# Designing a minibinder for TFB5

The target is general transcription and DNA repair factor IIH subunit TFB5, from Mycosphaerellales.

Target sequence: MPRAIAGVLVECDPSIKAILVKIDTEHHHDFIIEEIDDEHLLIKSNKHEDLKQLLRDALKDTVREAEDSSESD

Starting binder sequence: SRRAAFEEFKRRIRERFKNASPEERAAAEEFIDNVARYMPDIIEAVNNPGHIYSMPVTYHNPRAYRQLVQGLTDLMRLLQ

This is the structural model for those sequences.
């Protein structure tokens, strides 16, 4: 039997990958099929859009957290 | 050039999978086709730090796919 599985390859920085892995863990490993390397993940094709939204939200929180932490006059 | 970088990517993938199973070689060719199809997204990721690209793929086993991804990583370096 072929072991081919339909998925979506995602490439990102290792820090972003860590965020995605944390999201996946928080969602009962529902998104990630395989961690390919430090910058690549294989995501379930039917879950790709949901994970993408969650990542966007996490990245916005990171930007807001950095903005809050920045020294402003 | 982008065309030269893609030709090098294809050559490296085909060399890495030269002795692979027929199923793995077919998946490698499909991966090459998908990279070509999604090249605009890949180029966007190269040109914009923090841009995350995604493309549909046929995943068959972790070891073979890691080799395909390493080839893609090399392509992205050539595109820089």
């Amino acid at each position: 039997m072929p072991r081919a599985i339909a998925g979506v390859l995602v490439e990102c920085d290792p820090s972003i990958k860590a965020i995605l892995v944390k999201i996946d863990t928080e969602h009962h490993h529902d998104f990630i099929i395989e961690e390919i390397d430090d910058e690549h993940l294989l995501i379930k094709s039917n879950k790709h859009e949901d994970l993408k939204q969650l990542l966007r939200d996490a990245l916005k929180d990171t930007v807001r957290e950095a903005e809050d932490s920045s020294e402003s006059d | 050039s982008r065309r030269a970088a893609f030709e090098e990517f294809k050559r490296r993938i085909r060399e890495r999978f030269k002795n692979a199973s027929p199923e793995e070689r077919a998946a490698a060719e499909e991966f090459i086709d998908n990279v070509a199809r999604y090249m605009p997204d890949i180029i966007e990721a190269v040109n914009n730090p923090g841009h995350i690209y995604s493309m549909p793929v046929t995943y068959h086993n972790p070891r073979a796919y890691r080799q395909l991804v390493q080839g893609l990583t090399d392509l992205m370096r050539l595109l820089q």

All structures and binding outcomes here are computed by a model, and none has been measured.

## Candidate 1

Q: What does Y59F do to the starting binder?

A: Predicted binding is about the same, so the starting design stays. Position 59 lies on the binder's strand, where its backbone hydrogen-bonds to that of the target's I5. Phenylalanine keeps this bond and still rests against target I5, I33 and L42, losing only the contact with target E34. The tyrosine hydroxyl appears dispensable in this setting.

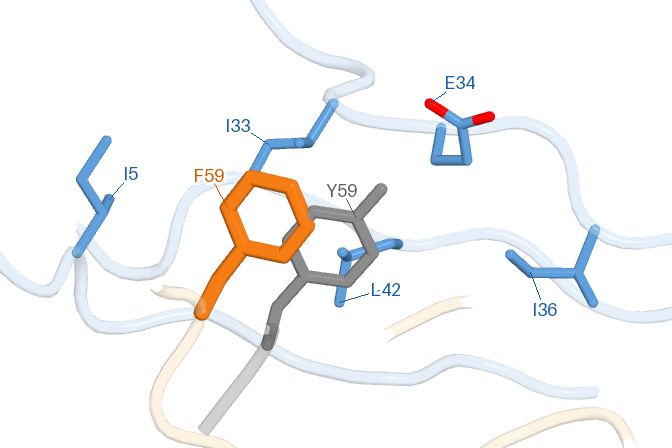
Y59F, with the old side chain in gray, the new one in orange, and target I5, I33, E34, I36 and L42 in blue. Here and below, any dashes link polar atoms that lie close in one sampled model; the discussion ignores those that don't recur across predictions.

## Candidate 2

Q: What comes of E23K, a charge reversal in the binder's second helix?

A: The candidate is expected to bind about as well as the start and is not kept. Binder E23 only grazes the target's R3. Lysine could bring like charges together, but the model cannot place this variant reliably, so its contacts offer no explanation.

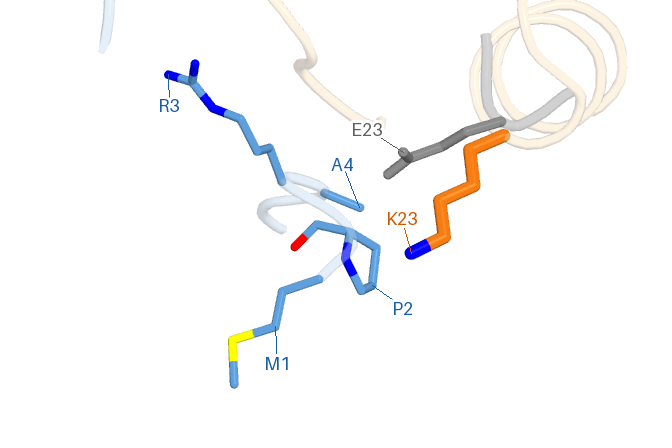
E23K, laid onto the earlier design's pose, with target M1, P2, R3 and A4.

## Candidate 3

Q: How does the binder respond to I13L in its first helix?

A: There is no real change in predicted binding, and I13 stays. Neither side chain makes lasting contact with the target, and exchanging these similarly sized hydrophobic residues probably leaves the interface undisturbed.

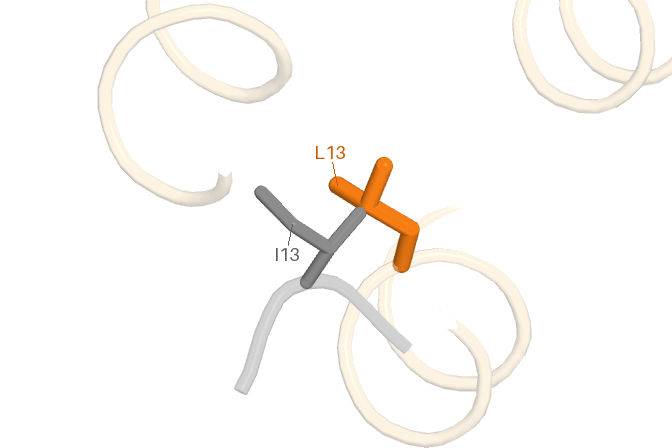
I13L, with no target residue near enough to draw.

## Candidate 4

Q: What is the effect of S54N/H60R/V69S/M76H?

A: This candidate is predicted to bind worse and is dropped. In the starting binder, S54 on the strand hydrogen-bonds to target H48, and H60 in a loop brushes target R3 and A4. From the third helix, V69 lies against target L9, I36 and H40, and M76 against target E11.

The variant has no dependable modelled pose. A small, polar serine at 69 may cover the target's hydrophobic patch poorly, but any of the four replacements could contribute.

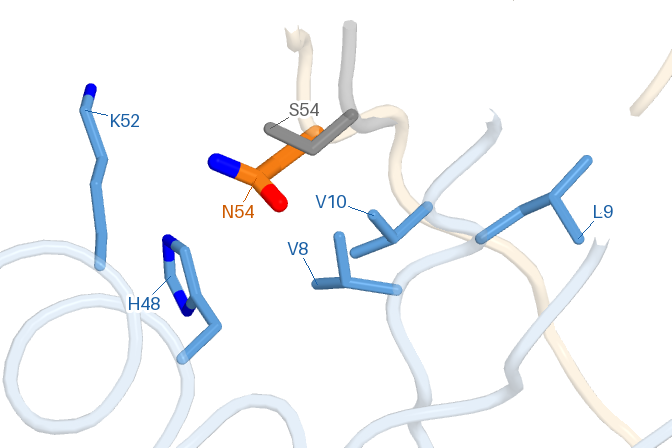
S54N with target V8, L9, V10, H48 and K52.

## Candidate 5

Q: What happens with H51K, in the loop before the binder's strand?

A: Expected binding holds level, and the replacement is not retained. Both residues only skim the target's E11. Lysine could in principle pair with that glutamate, but no salt bridge appears.

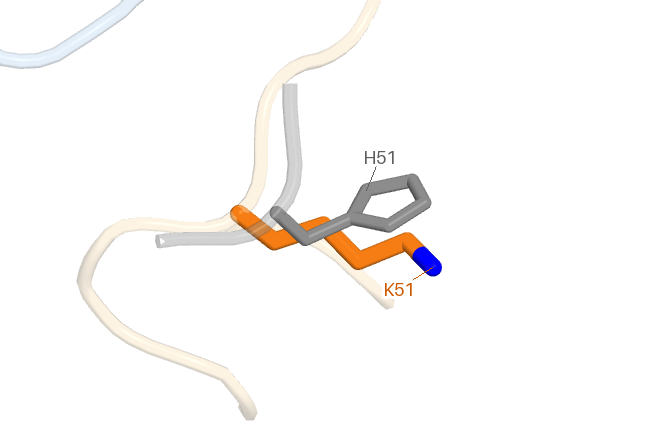
H51K, with no target residue within drawing range.

## Candidate 6

Q: How does E23L/F31L/I52A/Y59R compare with the start?

A: It is predicted to bind about equally well, so the start remains the best design so far. The binder's second helix loses its contact from position 31 to target L9, and L23 has no steady partner. In the loop, A52 still touches target C12 but no longer target I16. Binder V57 also stops packing against target G7.

R59 keeps the backbone bond and the contact with target L42, gives up the ring's other packing, and forms a salt bridge with target E34. That bridge may offset the losses, though the individual effects cannot be separated.

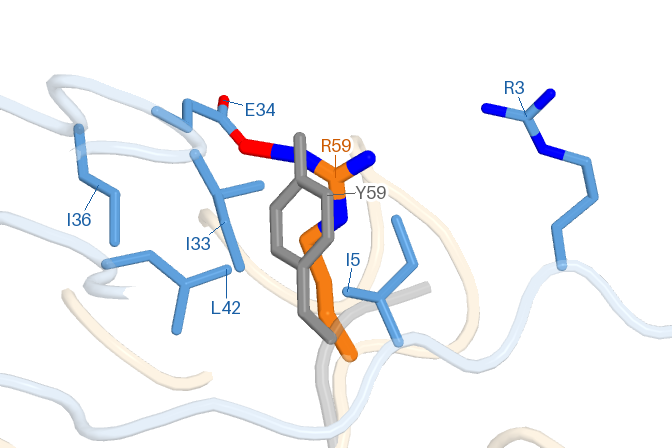
Y59R with target R3, I5, I33, E34, I36 and L42.

## Candidate 7

Q: Where does G50I/M55V/P56V/T73V take the design?

A: It is expected to be a weaker binder and is set aside. Beforehand, binder M55 pairs through its backbone with target L9, and its strand neighbour P56 lightly touches target G7 and V8. T73 in the third helix just reaches target H40, while G50 in the loop has no regular contact. The new complex is too uncertain to interpret. Glycine and proline both shape the backbone, so replacing them might alter how the strand is presented.

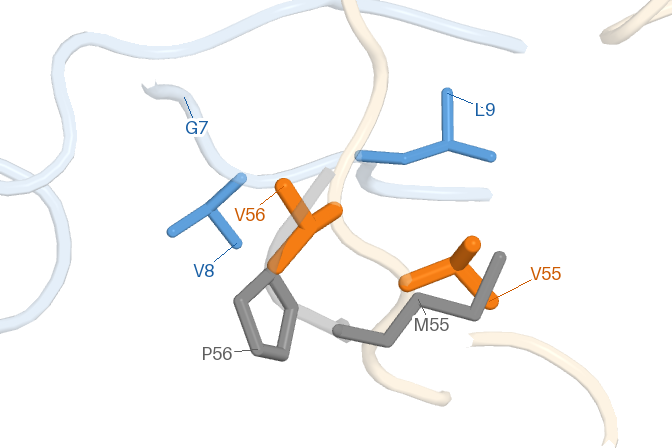
M55V/P56V, overlaid on the earlier design's pose, with target G7, V8 and L9.

## Candidate 8

Q: What does P62R do in the binder's third helix?

A: The candidate is predicted to bind far better and becomes the best design so far. Proline simply rests against the target's E34. Arginine keeps that contact, adds a salt bridge to the same glutamate, and lies along target I36.

Nearby, binder Y59 gains a hydrogen bond to target E34, and binder Y65 settles against that residue too. Binder Y53 adds a hydrogen bond to target E11, while V57 and T58 lose packing against target G7 and A4, respectively. The likely benefit is a long, polar side chain able to engage the target's E34.

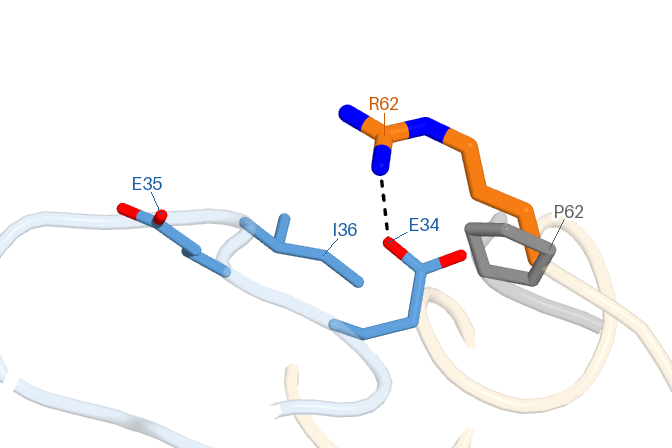
P62R with target E34, E35 and I36.

## Candidate 9

Q: With R62 in the binder, what follows from Y59N?

A: A far weaker binder is expected, and Y59 stays. Asparagine preserves the backbone bond to target I5 but loses the packing against target I5, I33, E34 and L42, along with the hydrogen bond to E34. Binder Y65 also loses contact with target L9 and E34, although S54 regains its bond to target H48. Asparagine is probably too short to cover this largely hydrophobic patch.

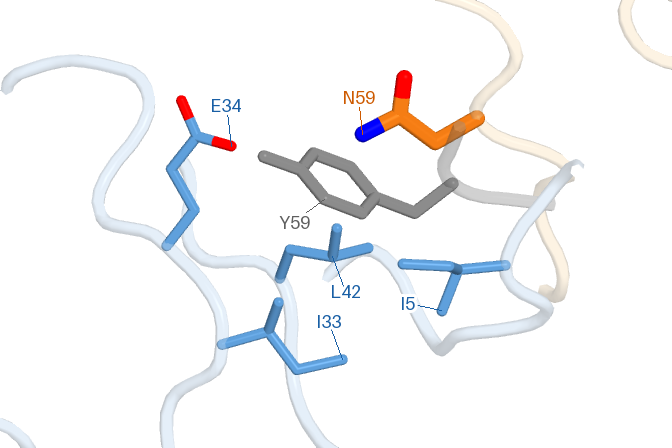
Y59N with target I5, I33, E34 and L42.

## Candidate 10

Q: What about Y59K at the same strand position?

A: It is predicted to bind far worse and is discarded. The tyrosine ring that covers target I5, I33 and L42 is gone, and no trustworthy pose shows what lysine does in its place. Charge alone seems an unlikely cause, since arginine is tolerated in candidate 6, albeit in a different background. A broad, flat group, which arginine shares with the aromatic residues, may be what suits this site.

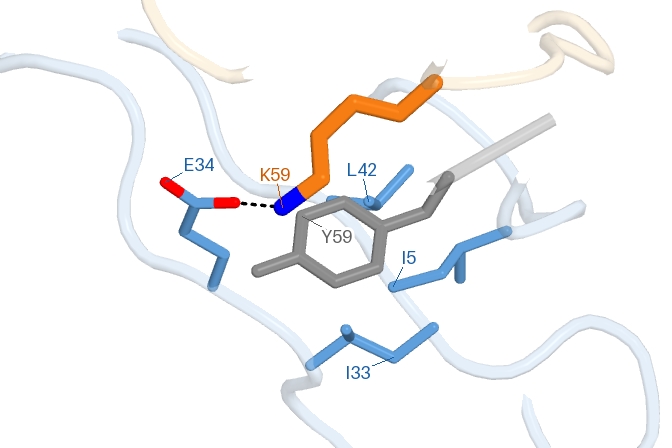
Y59K with target I5, I33, E34 and L42.

## Candidate 11

Q: How does M76L, late in the binder's third helix, fare?

A: This is expected to be a much weaker binder, so M76 remains. Methionine lies against the target's E11, whereas the leucine variant cannot be positioned with confidence. Both residues are hydrophobic, but methionine's flexible, unbranched chain may fit where the shorter, branched leucine cannot.

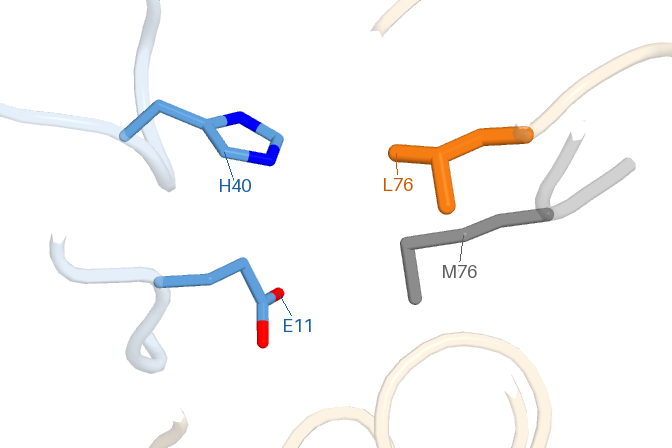
M76L with target E11 and H40.

## Candidate 12

Q: What results from Y53S/M55I/Y59F/V69I?

A: The combination is predicted to bind worse and is not carried forward. All three strand replacements keep their backbone bonds. However, S53 loses the side-chain contacts with target E11, and F59 holds target I5 and L42 while losing I33 and E34. Binder I52, S54 and R62 also lose packing against target I16, V10 and E34, respectively.

In the third helix, I69 adds target L9 and I36 to valine's contact with H40, and hydrogen bonds appear from binder S54 to target H48 and from binder Y65 to target E34. The losses seem to outweigh these gains, but no single replacement can be blamed.

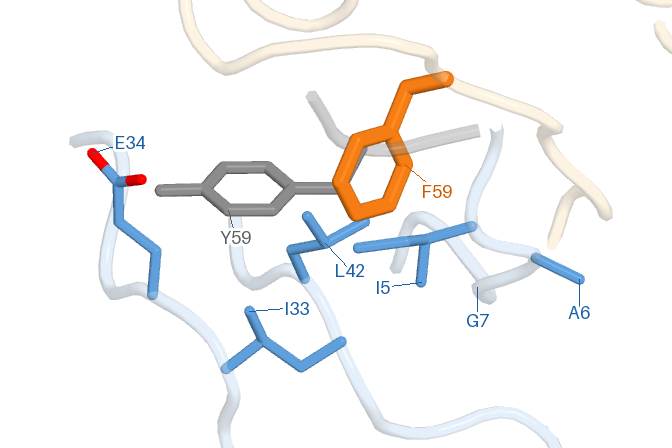
Y59F with target I5, A6, G7, I33, E34 and L42.

## Candidate 13

Q: How does the design respond to F31Y/R62Q/Y65L/R66E?

A: It is expected to be a stronger binder, and all four replacements enter the best design so far. Y31, like the phenylalanine before it, only brushes target L9. In the third helix, Q62 hydrogen-bonds to target E34 in place of arginine's salt bridge and packing. L65 touches only target I36, where tyrosine also reaches L9, E34 and L42, and E66 gives up arginine's contact with target I36.

Binder S54 gains a hydrogen bond to target H48 and V69 gains contact with target L9, while Y59 loses target I33 and E34. With so much lost, the contacts do not readily explain the result, and the credit belongs to the set.

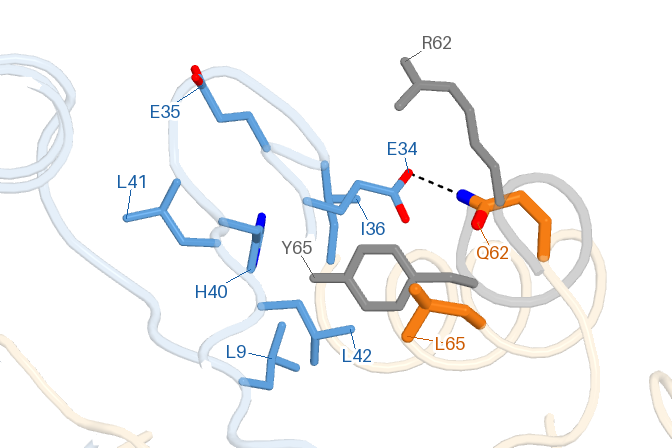
R62Q/Y65L with target L9, E34, E35, I36, H40, L41 and L42.

## Candidate 14

Q: What does G50R/Y53A/S54V/Y59N do to this design?

A: It is predicted to bind worse, and none of the replacements is kept. R50 grazes target I16, L59, T62 and V63, where glycine grazes D13. On the strand, A53 and N59 keep their backbone bonds, but the first loses packing against target E11 and the second against target I5 and L42. V54 touches target V8 instead of V10 and cannot make serine's hydrogen bond to target H48.

Binder I52 shifts from target I16 to V10 and K52, and Y31 settles onto target L9. Given candidate 9, Y59N is a plausible contributor, though it is not isolated here.

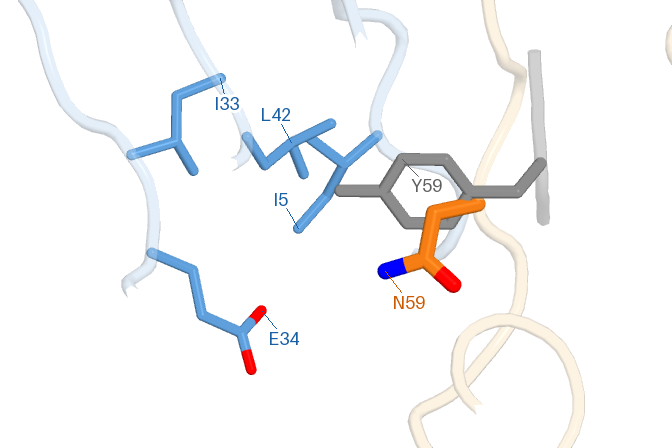
Y59N beside target I5, I33, E34 and L42.

## Candidate 15

Q: What is the effect of Y53V on the binder's strand?

A: The candidate is predicted to bind better and is now the best design so far. Valine keeps the backbone bond to target E11 but loses the ring's packing against it, and binder S54 loses its contact with target V10. No new contact accounts for the gain. One possibility is that beta-branched valine favors the extended backbone needed for strand pairing, more so than the serine and alanine tried here in combinations.

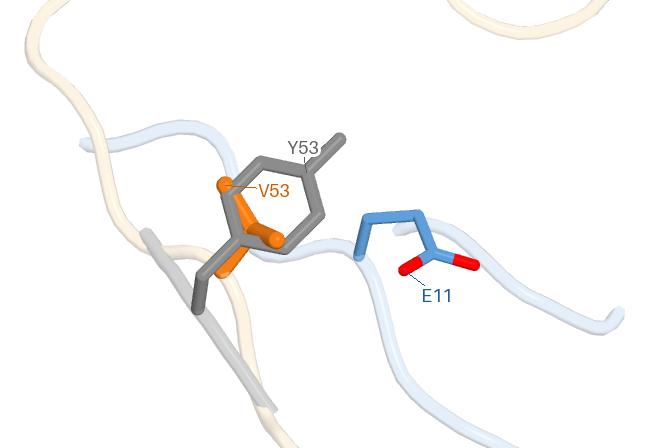
Y53V with target E11.

## Candidate 16

Q: What comes of P49H/M55F/V57Q/T58L?

A: Far worse binding is predicted, so the set is dropped. H49 in the loop makes firmer contact with target D13 than proline does, while on the strand F55 adds packing against target L9 and L58 against target A6. The backbone bonds at 55 and 57 persist, but Q57 loses valine's contact with target L9. A polar residue at that hydrophobic spot may cost more than the added contacts supply, although the other replacements could share responsibility.

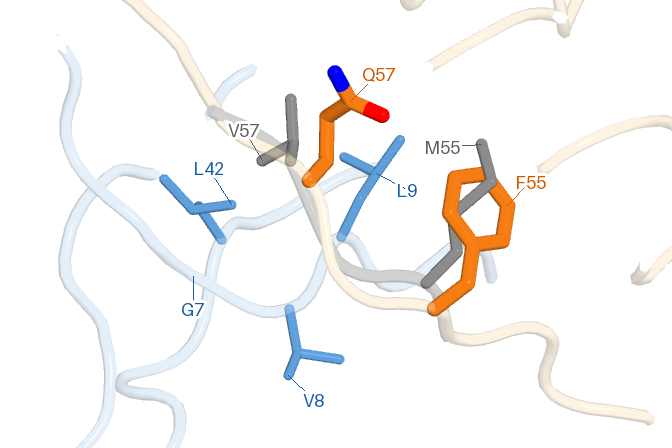
M55F/V57Q with target G7, V8, L9 and L42.

## Candidate 17

Q: How does T58A fare on the binder's strand?

A: Expected binding is essentially unchanged, and T58 stays. Threonine and alanine alike make only glancing contact with target A4, I5 and A6. Side chains alternate faces along a strand, so this one probably points away from the patch its two neighbours cover.

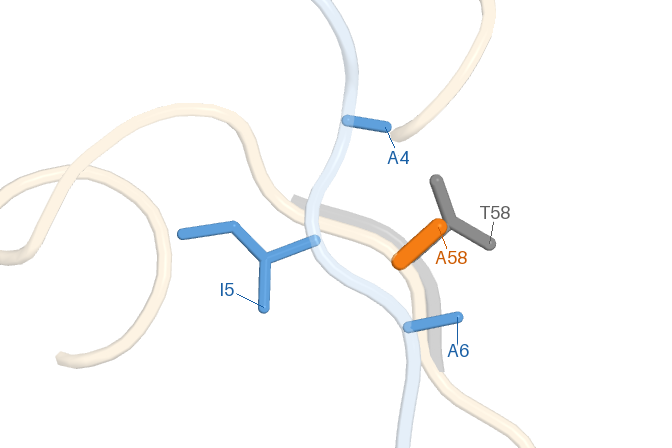
T58A with target A4, I5 and A6.

## Candidate 18

Q: What happens one position earlier, with V57K?

A: The candidate is expected to be a far weaker binder, and V57 is retained. Valine pairs its backbone with target G7 and sets its side chain against target L9. The model finds no convincing placement for the lysine variant. Together with candidate 16, this suggests that the site suits a compact hydrophobic residue better than a long polar or charged one.

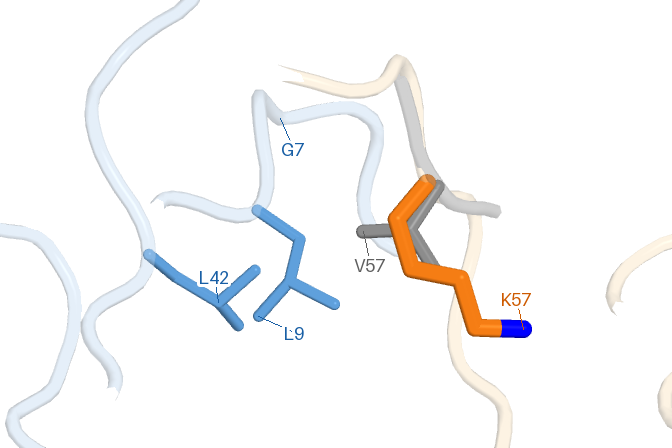
V57K with target G7, L9 and L42.

## Candidate 19

Q: How does V46L/H51R/H60P/M76K compare with the best design so far?

A: It is predicted to bind much worse and is not adopted. Position 46 in the second helix still has no steady target contact. In the loops, R51 skims target C12 as well as E11, and P60 loosens histidine's contact with target A4. K76 stays against target E11 and adds salt bridges to it and to target E39, while binder E66 comes close to the like-charged target E34.

That repulsion, the cost of stripping water from lysine, or proline's backbone constraint could each play a part. New salt bridges do not guarantee a better prediction.

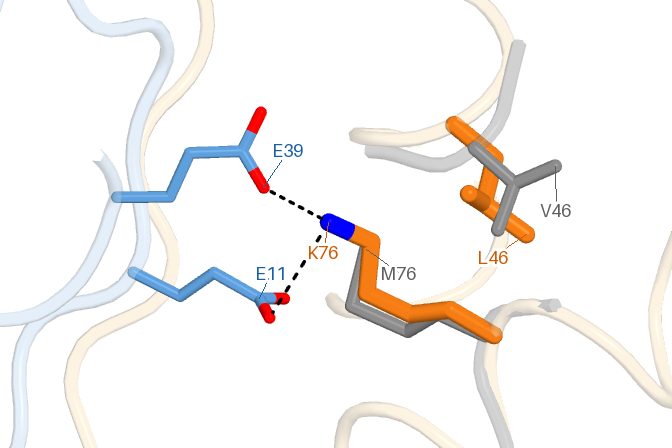
V46L/M76K with target E11 and E39.

## What this target wants from a binder

The best design overall is candidate 15. It carries F31Y/Y53V/P62Q/Y65L/R66E relative to the start, is predicted to bind far better, and has a confidently modelled interface.

Final binder sequence: SRRAAFEEFKRRIRERFKNASPEERAAAEEYIDNVARYMPDIIEAVNNPGHIVSMPVTYHNQRALEQLVQGLTDLMRLLQ

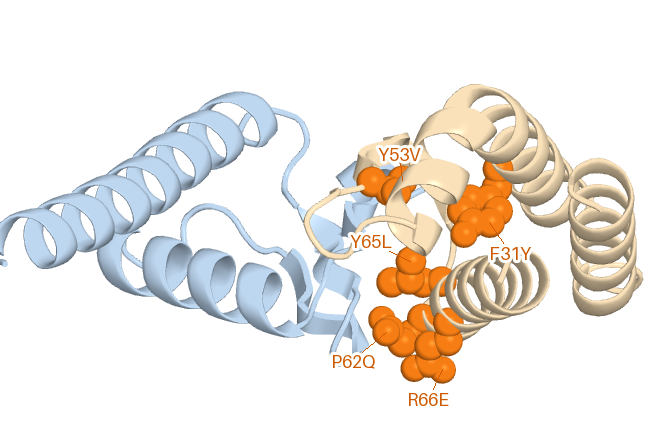
The whole final complex, with the target in pale blue, the binder in pale orange, and side chains that differ from the start as orange spheres.

The predictions favor a binder strand whose positions 53, 55, 57 and 59 pair through the backbone with target E11, L9, G7 and I5, respectively. They prefer valine to tyrosine at 53, a compact hydrophobic residue at 57 against target L9, and a large, flat side chain such as tyrosine at 59 over target I5 and L42. Alongside these, binder I52 covers target C12 and I16, S54 hydrogen-bonds to target H48, and H60 meets target A4, though none of these three is tested alone.

On the binder's third helix, the predictions favor a long hydrogen-bond donor at 62, arginine or glutamine, facing target E34, and methionine at 76 against target E11. Hydrophobic L65 and V69 complete the cover over target I36, with V69 also reaching target L9 and H40.

The clearest replacements to avoid are asparagine or lysine at 59, lysine at 57, and leucine at 76, each of which alone is predicted to make binding far worse.